Researcher: The target is an acetyltransferase from Gordonia: MIAGVEYAISRSGHPALLRQVTEQLAFAAPRPWIEADNATAISLMASRILIRPHNNPTFPPNVAIQYFDLGRTPPLHLGEVGTARDIATLDTPTILSHSITLAGALSRDEGTYLHHGQQLHIRRSQLSYTTDTGNTYLSILTSTSRAADWQNLNTEFTTIEQLWFDSTITTPLGTTP

The starting minibinder is: MSEKEKEKKKLKRELARLYRKMMQELVPIYVAYAAIGDKEKAEEAKKEFDEEYEKAEKIIEKL

Modeller: All structures and binding effects discussed here are inferred by computation rather than observed.

Researcher: What does K10R do to complex formation?

Modeller: It is predicted to leave complex formation essentially unaffected. Neither lysine nor arginine at this spot on the binder's first helix keeps a steady contact with the target. The starting design remains the current lead.

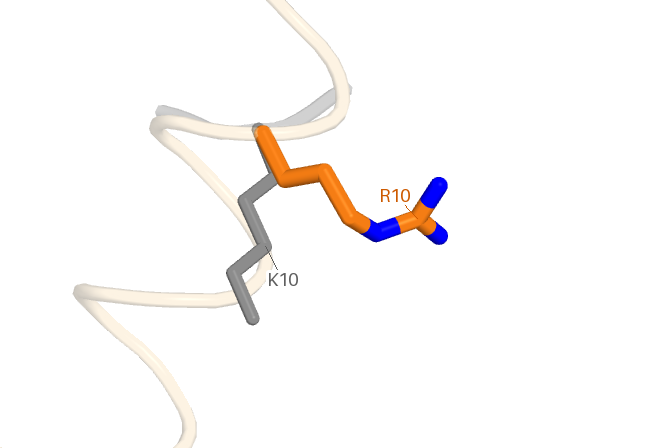
K10R, with the old side chain gray and the new one orange; target residues, blue in close-ups, are too distant to appear here. Each close-up shows one of several predicted models, with close polar atoms joined by dashes; the text goes by what most predictions agree on, which may be fewer bonds.

Researcher: Could A16V with E25A cost the binder some grip?

Modeller: Yes, the predicted grip loosens greatly, so both are dropped. On the first helix, Val16 keeps alanine's contact with target Glu6 and adds Met1. Binder Glu25 rests against target Leu90, whereas Ala25 only grazes target Tyr113. Either crowding at 16 or lost packing at 25 could be responsible.

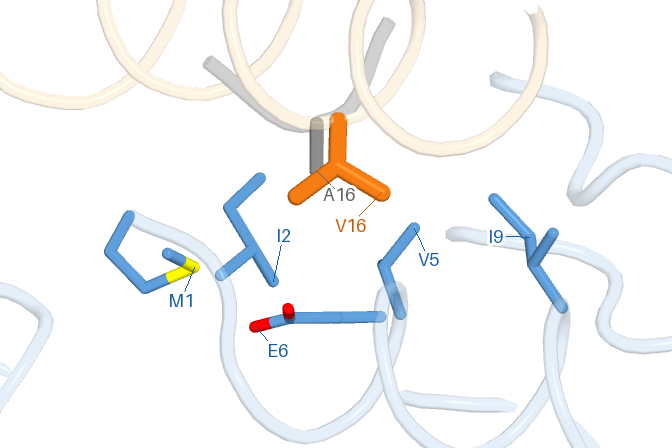
A16V beside target Met1, Val5, Glu6 and Ile9.

Researcher: Does binding rise after A32T?

Modeller: No, predicted binding falls sharply, and alanine stays. Binder Ala32, late in the first helix, lies against target Phe59. The threonine variant cannot be placed reliably, so I can only infer that its branched, polar side chain fits poorly against that ring.

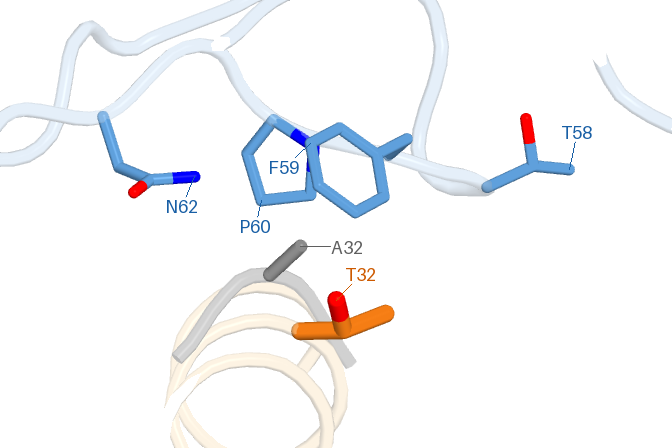
A32T near target Thr58, Phe59, Pro60 and Asn62.

Researcher: Is the variant with Q24N and P28T stronger or weaker than the current lead?

Modeller: It is predicted to be much weaker and is set aside. Binder Gln24 hydrogen-bonds to target Thr89, Arg124 and the Asp86 backbone, and touches Leu90. The shorter asparagine loses Thr89 and Leu90. Binder Thr28 keeps proline's contact with target Thr144 and adds Phe59, but loses the backbone hydrogen bond to Asn62. Either substitution could carry the cost.

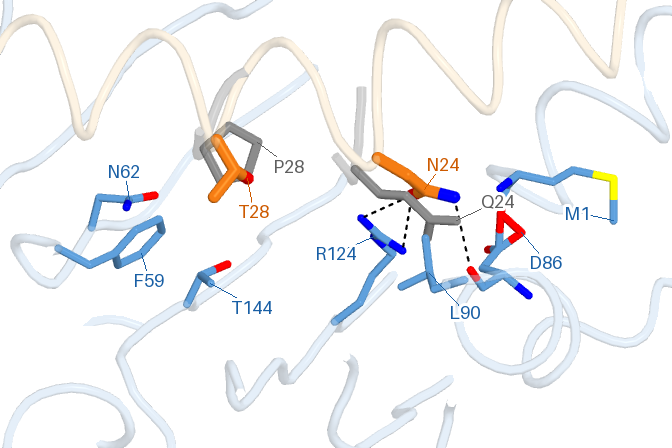
Q24N and P28T among target Phe59, Asn62, Asp86, Arg124 and Thr144.

Researcher: I need a binder at least as good as the current lead. Does Y30I with A35I clear that bar?

Modeller: No, it is predicted to fall far short, so neither is kept. Binder Ile30 still touches target Leu44, while binder Ile35 keeps target Pro60 and adds Ile51. These contacts don't explain the loss, though removing an aromatic ring or crowding an alanine site might.

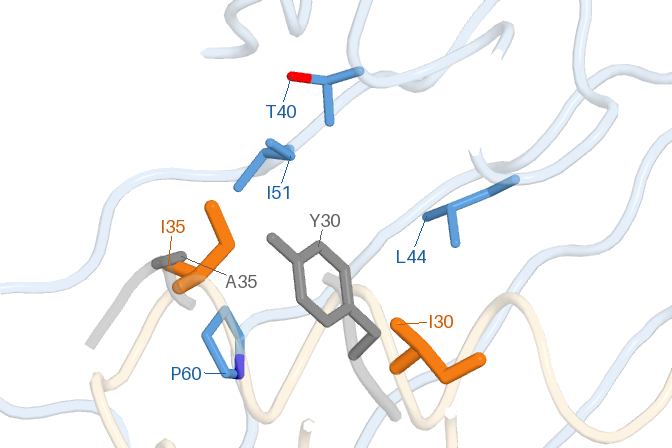
Y30I and A35I with target Thr40, Leu44, Ile51 and Pro60.

Researcher: How would R20N change engagement with the target?

Modeller: It strengthens the modelled engagement, and this variant becomes the current lead. Midway along the first helix, Arg20 leans on target Asp86 and Thr89. Asn20 instead touches target Ile2 and hydrogen-bonds to Asp86 and Arg124. A neutral amide both donates and accepts hydrogen bonds, which plausibly suits a patch carrying both charges.

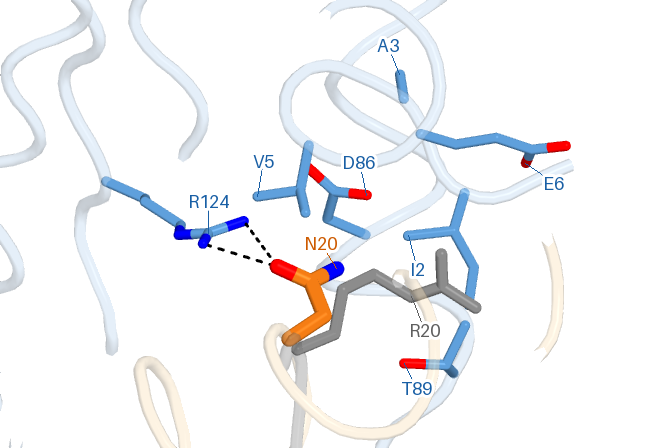
R20N with target Ile2, Asp86, Thr89 and Arg124.

Researcher: What do you predict for complex formation with K12R and K46D?

Modeller: It is predicted to be about as favourable as before, so the current lead stands. Binder Arg12 keeps lysine's contact with target Ile9 and adds Ser10. On the second helix, Asp46 gives up lysine's contact with target Leu44. The effects may be small or may cancel.

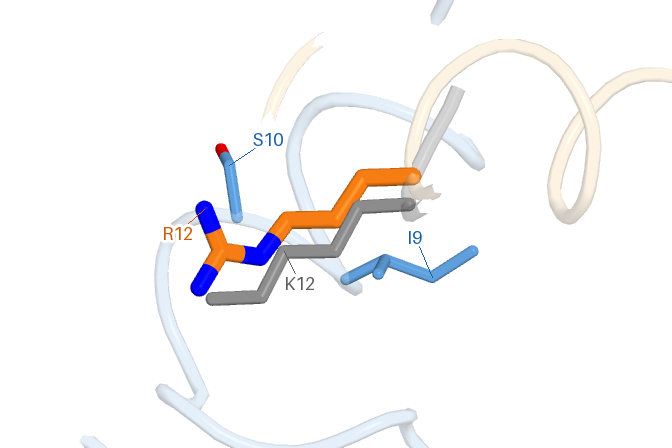
K12R beside target Ile9 and Ser10.

Researcher: Could P28Y loosen the grip?

Modeller: Yes, the computed grip loosens severely, and proline stays. Tyrosine reaches target Ala64 and hydrogen-bonds to Thr142, but proline's contacts with target Asn62 and Thr144 disappear. Binder Asn20 also loses its bond to target Arg124, suggesting that the bulky ring shifts how the helix sits.

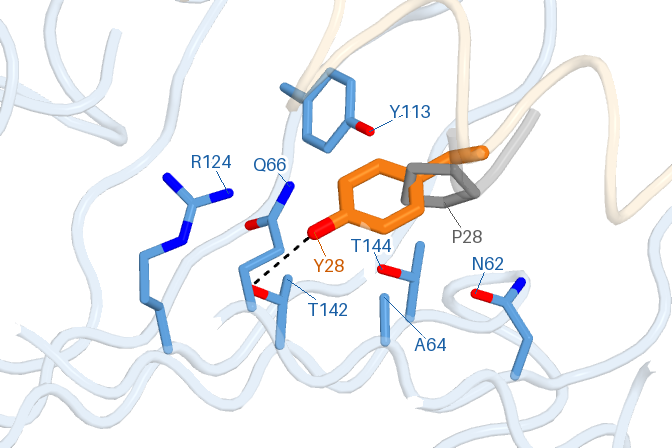
P28Y among target Asn62, Ala64, Thr142 and Thr144.

Researcher: Does binding rise with M23D and E25K together?

Modeller: No, predicted binding stays flat, and neither is adopted. Binder Met23 lies against target Gln66, Phe68 and Ile140, of which aspartate keeps only Gln66. Binder Lys25 touches target Leu90 just as glutamate does, hinting that length matters more there than charge.

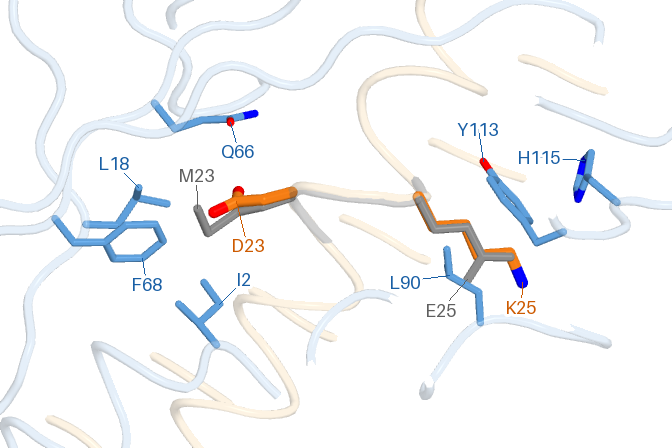
M23D and E25K with target Gln66, Phe68 and Leu90.

Researcher: Which describes the V27R variant, stronger or weaker?

Modeller: Neither; it is expected to bind equivalently, so valine stays. Arginine keeps valine's contact with target Leu44 and adds hydrogen bonds to Gln66 and the backbones of Leu44 and Met45. The cost of taking a flexible, charged side chain out of water may offset those bonds.

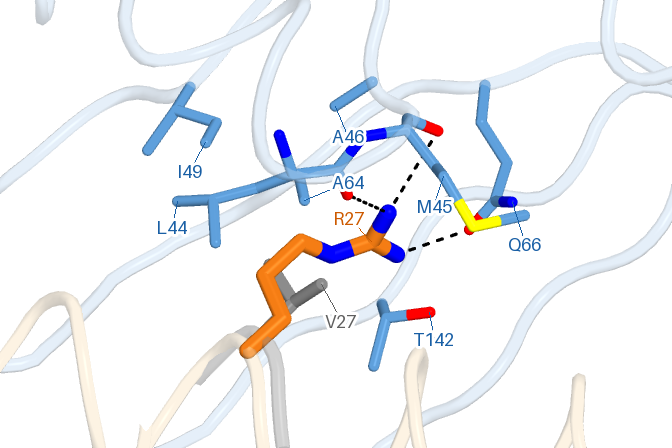
V27R near target Leu44, Met45, Ala64 and Gln66.

Researcher: Is the R13K variant at least as good as the current lead?

Modeller: Yes, it is a predicted match, though it doesn't replace it. Binder Arg13 forms a salt bridge with target Glu6, while lysine keeps only the packing. That bridge seems to contribute little.

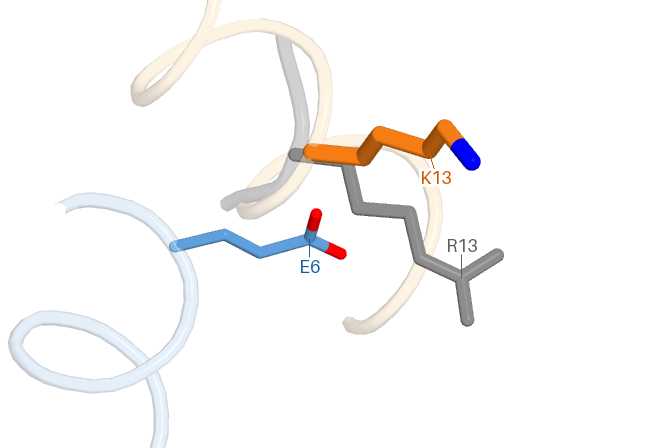
R13K beside target Glu6.

Researcher: How would M23Q with I29N change engagement?

Modeller: Predicted engagement strengthens, and both join R20N in the current lead. Binder Gln23 keeps target Gln66 and Phe68, trades Ile140 for Leu18, and hydrogen-bonds to Gln66 and Arg124, while binder Asn20 loses its bond to that arginine. Binder Asn29 keeps target His115 but leaves Phe59. Glutamine's methionine-like reach and polar tip may suit this mixed pocket, but neither substitution can be credited alone.

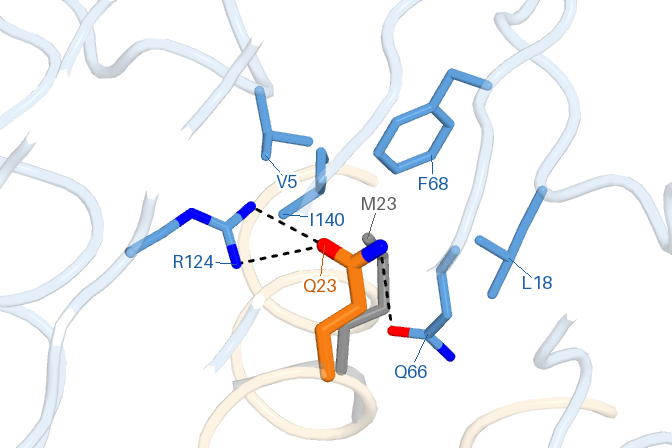
M23Q among target Leu18, Gln66, Phe68 and Arg124.

Researcher: What happens to complex formation with V27T and Y53H?

Modeller: It is predicted to be largely unaffected, and neither is carried forward. Binder Thr27 exchanges packing against target Leu44 for a hydrogen bond to Gln66. On the second helix, His53 touches target Met45 as tyrosine does. Binder Asn20 loses its bond to target Asp86 without an evident net cost.

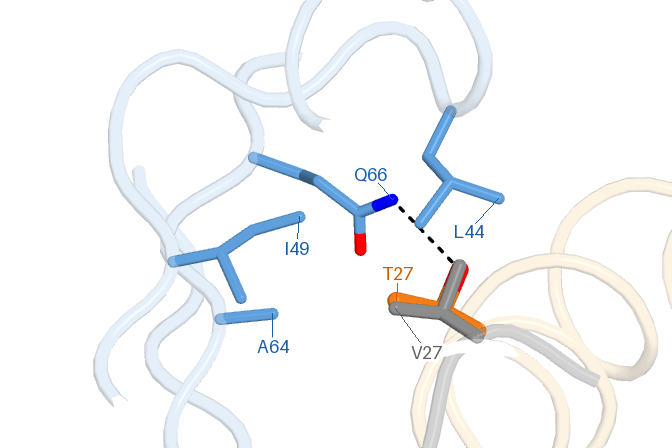
V27T with target Leu44, Ile49, Ala64 and Gln66.

Researcher: Could R13K cost any grip now that the current lead has changed?

Modeller: No, the modelled grip stays as before, and arginine is retained. Here lysine preserves the salt bridge with target Glu6. Binder Pro28 loses its backbone bond to target Asn62 while gaining contact with Phe59, so that bond alone probably doesn't explain proline's value.

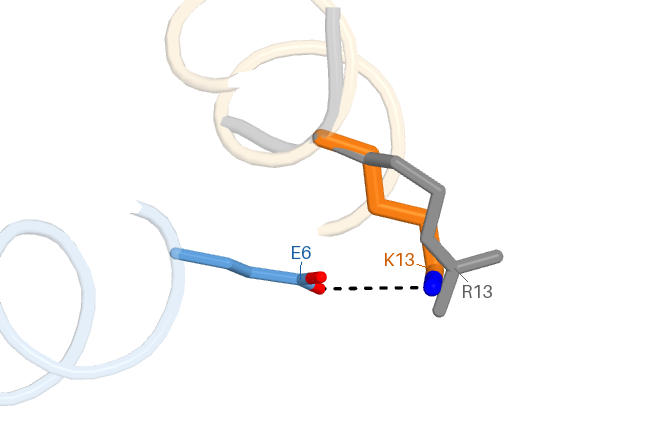
R13K next to target Glu6.

Researcher: Does binding rise after Q24H with L63V?

Modeller: No, predicted binding falls steeply, and both are discarded. Binder His24 packs much like glutamine, but hydrogen-bonds to target Arg124 and Tyr113 in place of Thr89 and the Asp86 backbone. At the binder's tail, Val63 keeps leucine's contact with target Pro15. The altered bonding casts suspicion on position 24, without isolating it.

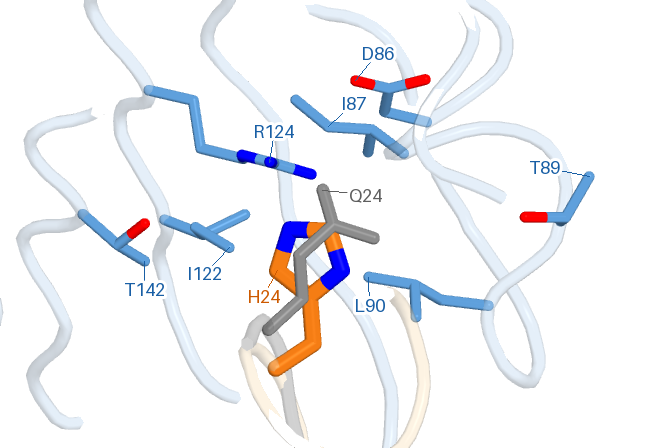
Q24H among target Asp86, Thr89, Leu90, Ile122 and Arg124.

Researcher: Does Q24V make a stronger or a weaker binder?

Modeller: A weaker one, by prediction, so glutamine stays. Valine still touches target Leu90 and Arg124, but its nonpolar side chain cannot hydrogen-bond to Thr89 or the Asp86 backbone. Together with the asparagine and histidine variants, this suggests the site needs both glutamine's reach and its amide.

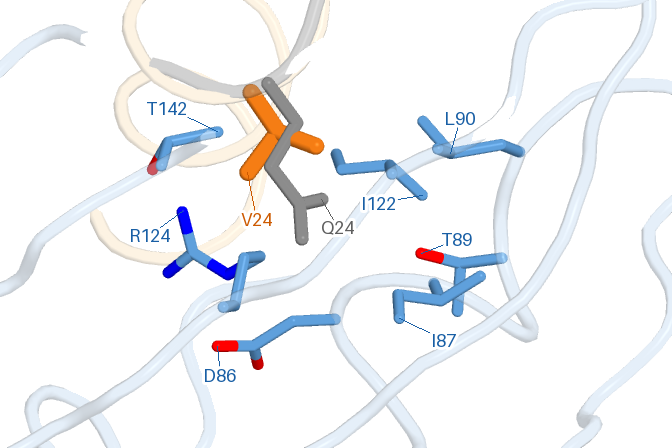
Q24V with target Asp86, Thr89, Leu90 and Arg124.

Researcher: Does Y53H alone meet the bar set by the current lead?

Modeller: Yes, it matches it in predicted binding, and the current lead is unchanged. Either ring rests against target Met45, so this contact appears to accept both.

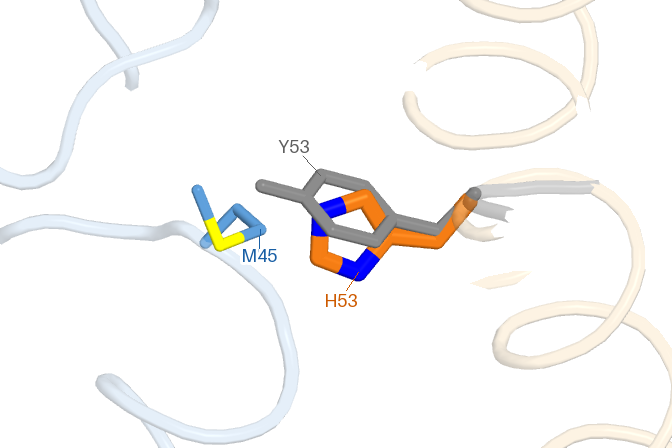
Y53H beside target Met45.

Researcher: How would P28N with Y33Q change engagement?

Modeller: Computed engagement weakens greatly, and neither is kept. Binder Asn28 hydrogen-bonds to target Asn62 and Tyr113 but loses proline's packing against Thr144. Binder Tyr33 both touches and hydrogen-bonds to target His115, whereas Gln33 finds no lasting partner. Losing either ring could account for the drop.

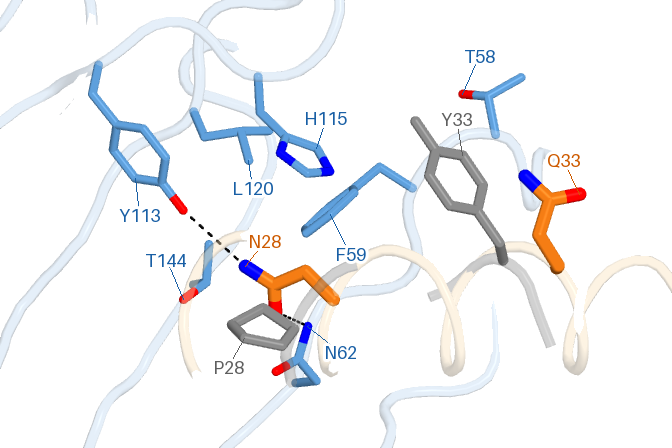
P28N and Y33Q with target Phe59, Asn62, Tyr113, His115 and Thr144.

Researcher: Which design comes out best overall?

Modeller: The one carrying R20N, M23Q and I29N, which is predicted to bind better than the start and has a confidently modelled interface: MSEKEKEKKKLKRELARLYNKMQQELVPNYVAYAAIGDKEKAEEAKKEFDEEYEKAEKIIEKL

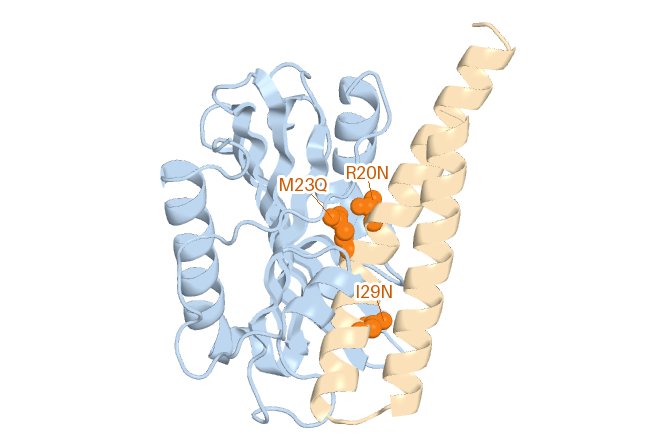
The final complex, with the target pale blue, the binder pale orange and the side chains from R20N, M23Q and I29N as orange spheres.

Researcher: What does this target want from a binder?

Modeller: The predictions favour a first helix that presents neutral amides to the polar patch around target Gln66, Asp86, Thr89 and Arg124. Binder Asn20 and Gln24 have direct support, while Gln23 is supported only together with Asn29. Further along, they favour compact binder residues: Pro28 against target Thr144, and Ala32 against target Phe59. Binder Tyr30, Phe49 and Tyr53 cover the hydrophobic patch at target Leu44 and Met45, and binder Tyr33 meets target His115, though their individual contributions are unresolved.

The predictions argue against shortening Gln24 to a nonpolar residue, replacing Pro28 or enlarging Ala32. Less certainly, because the substitutions come in pairs, they disfavour enlarging binder Ala16 or Ala35, trimming Glu25, or removing the rings at 30 and 33. Binder positions 10, 12, 13, 27, 46 and 53 tolerate the substitutions tried. Extra contacts alone don't ensure better predicted binding; the side chain's size and polarity apparently have to fit the site.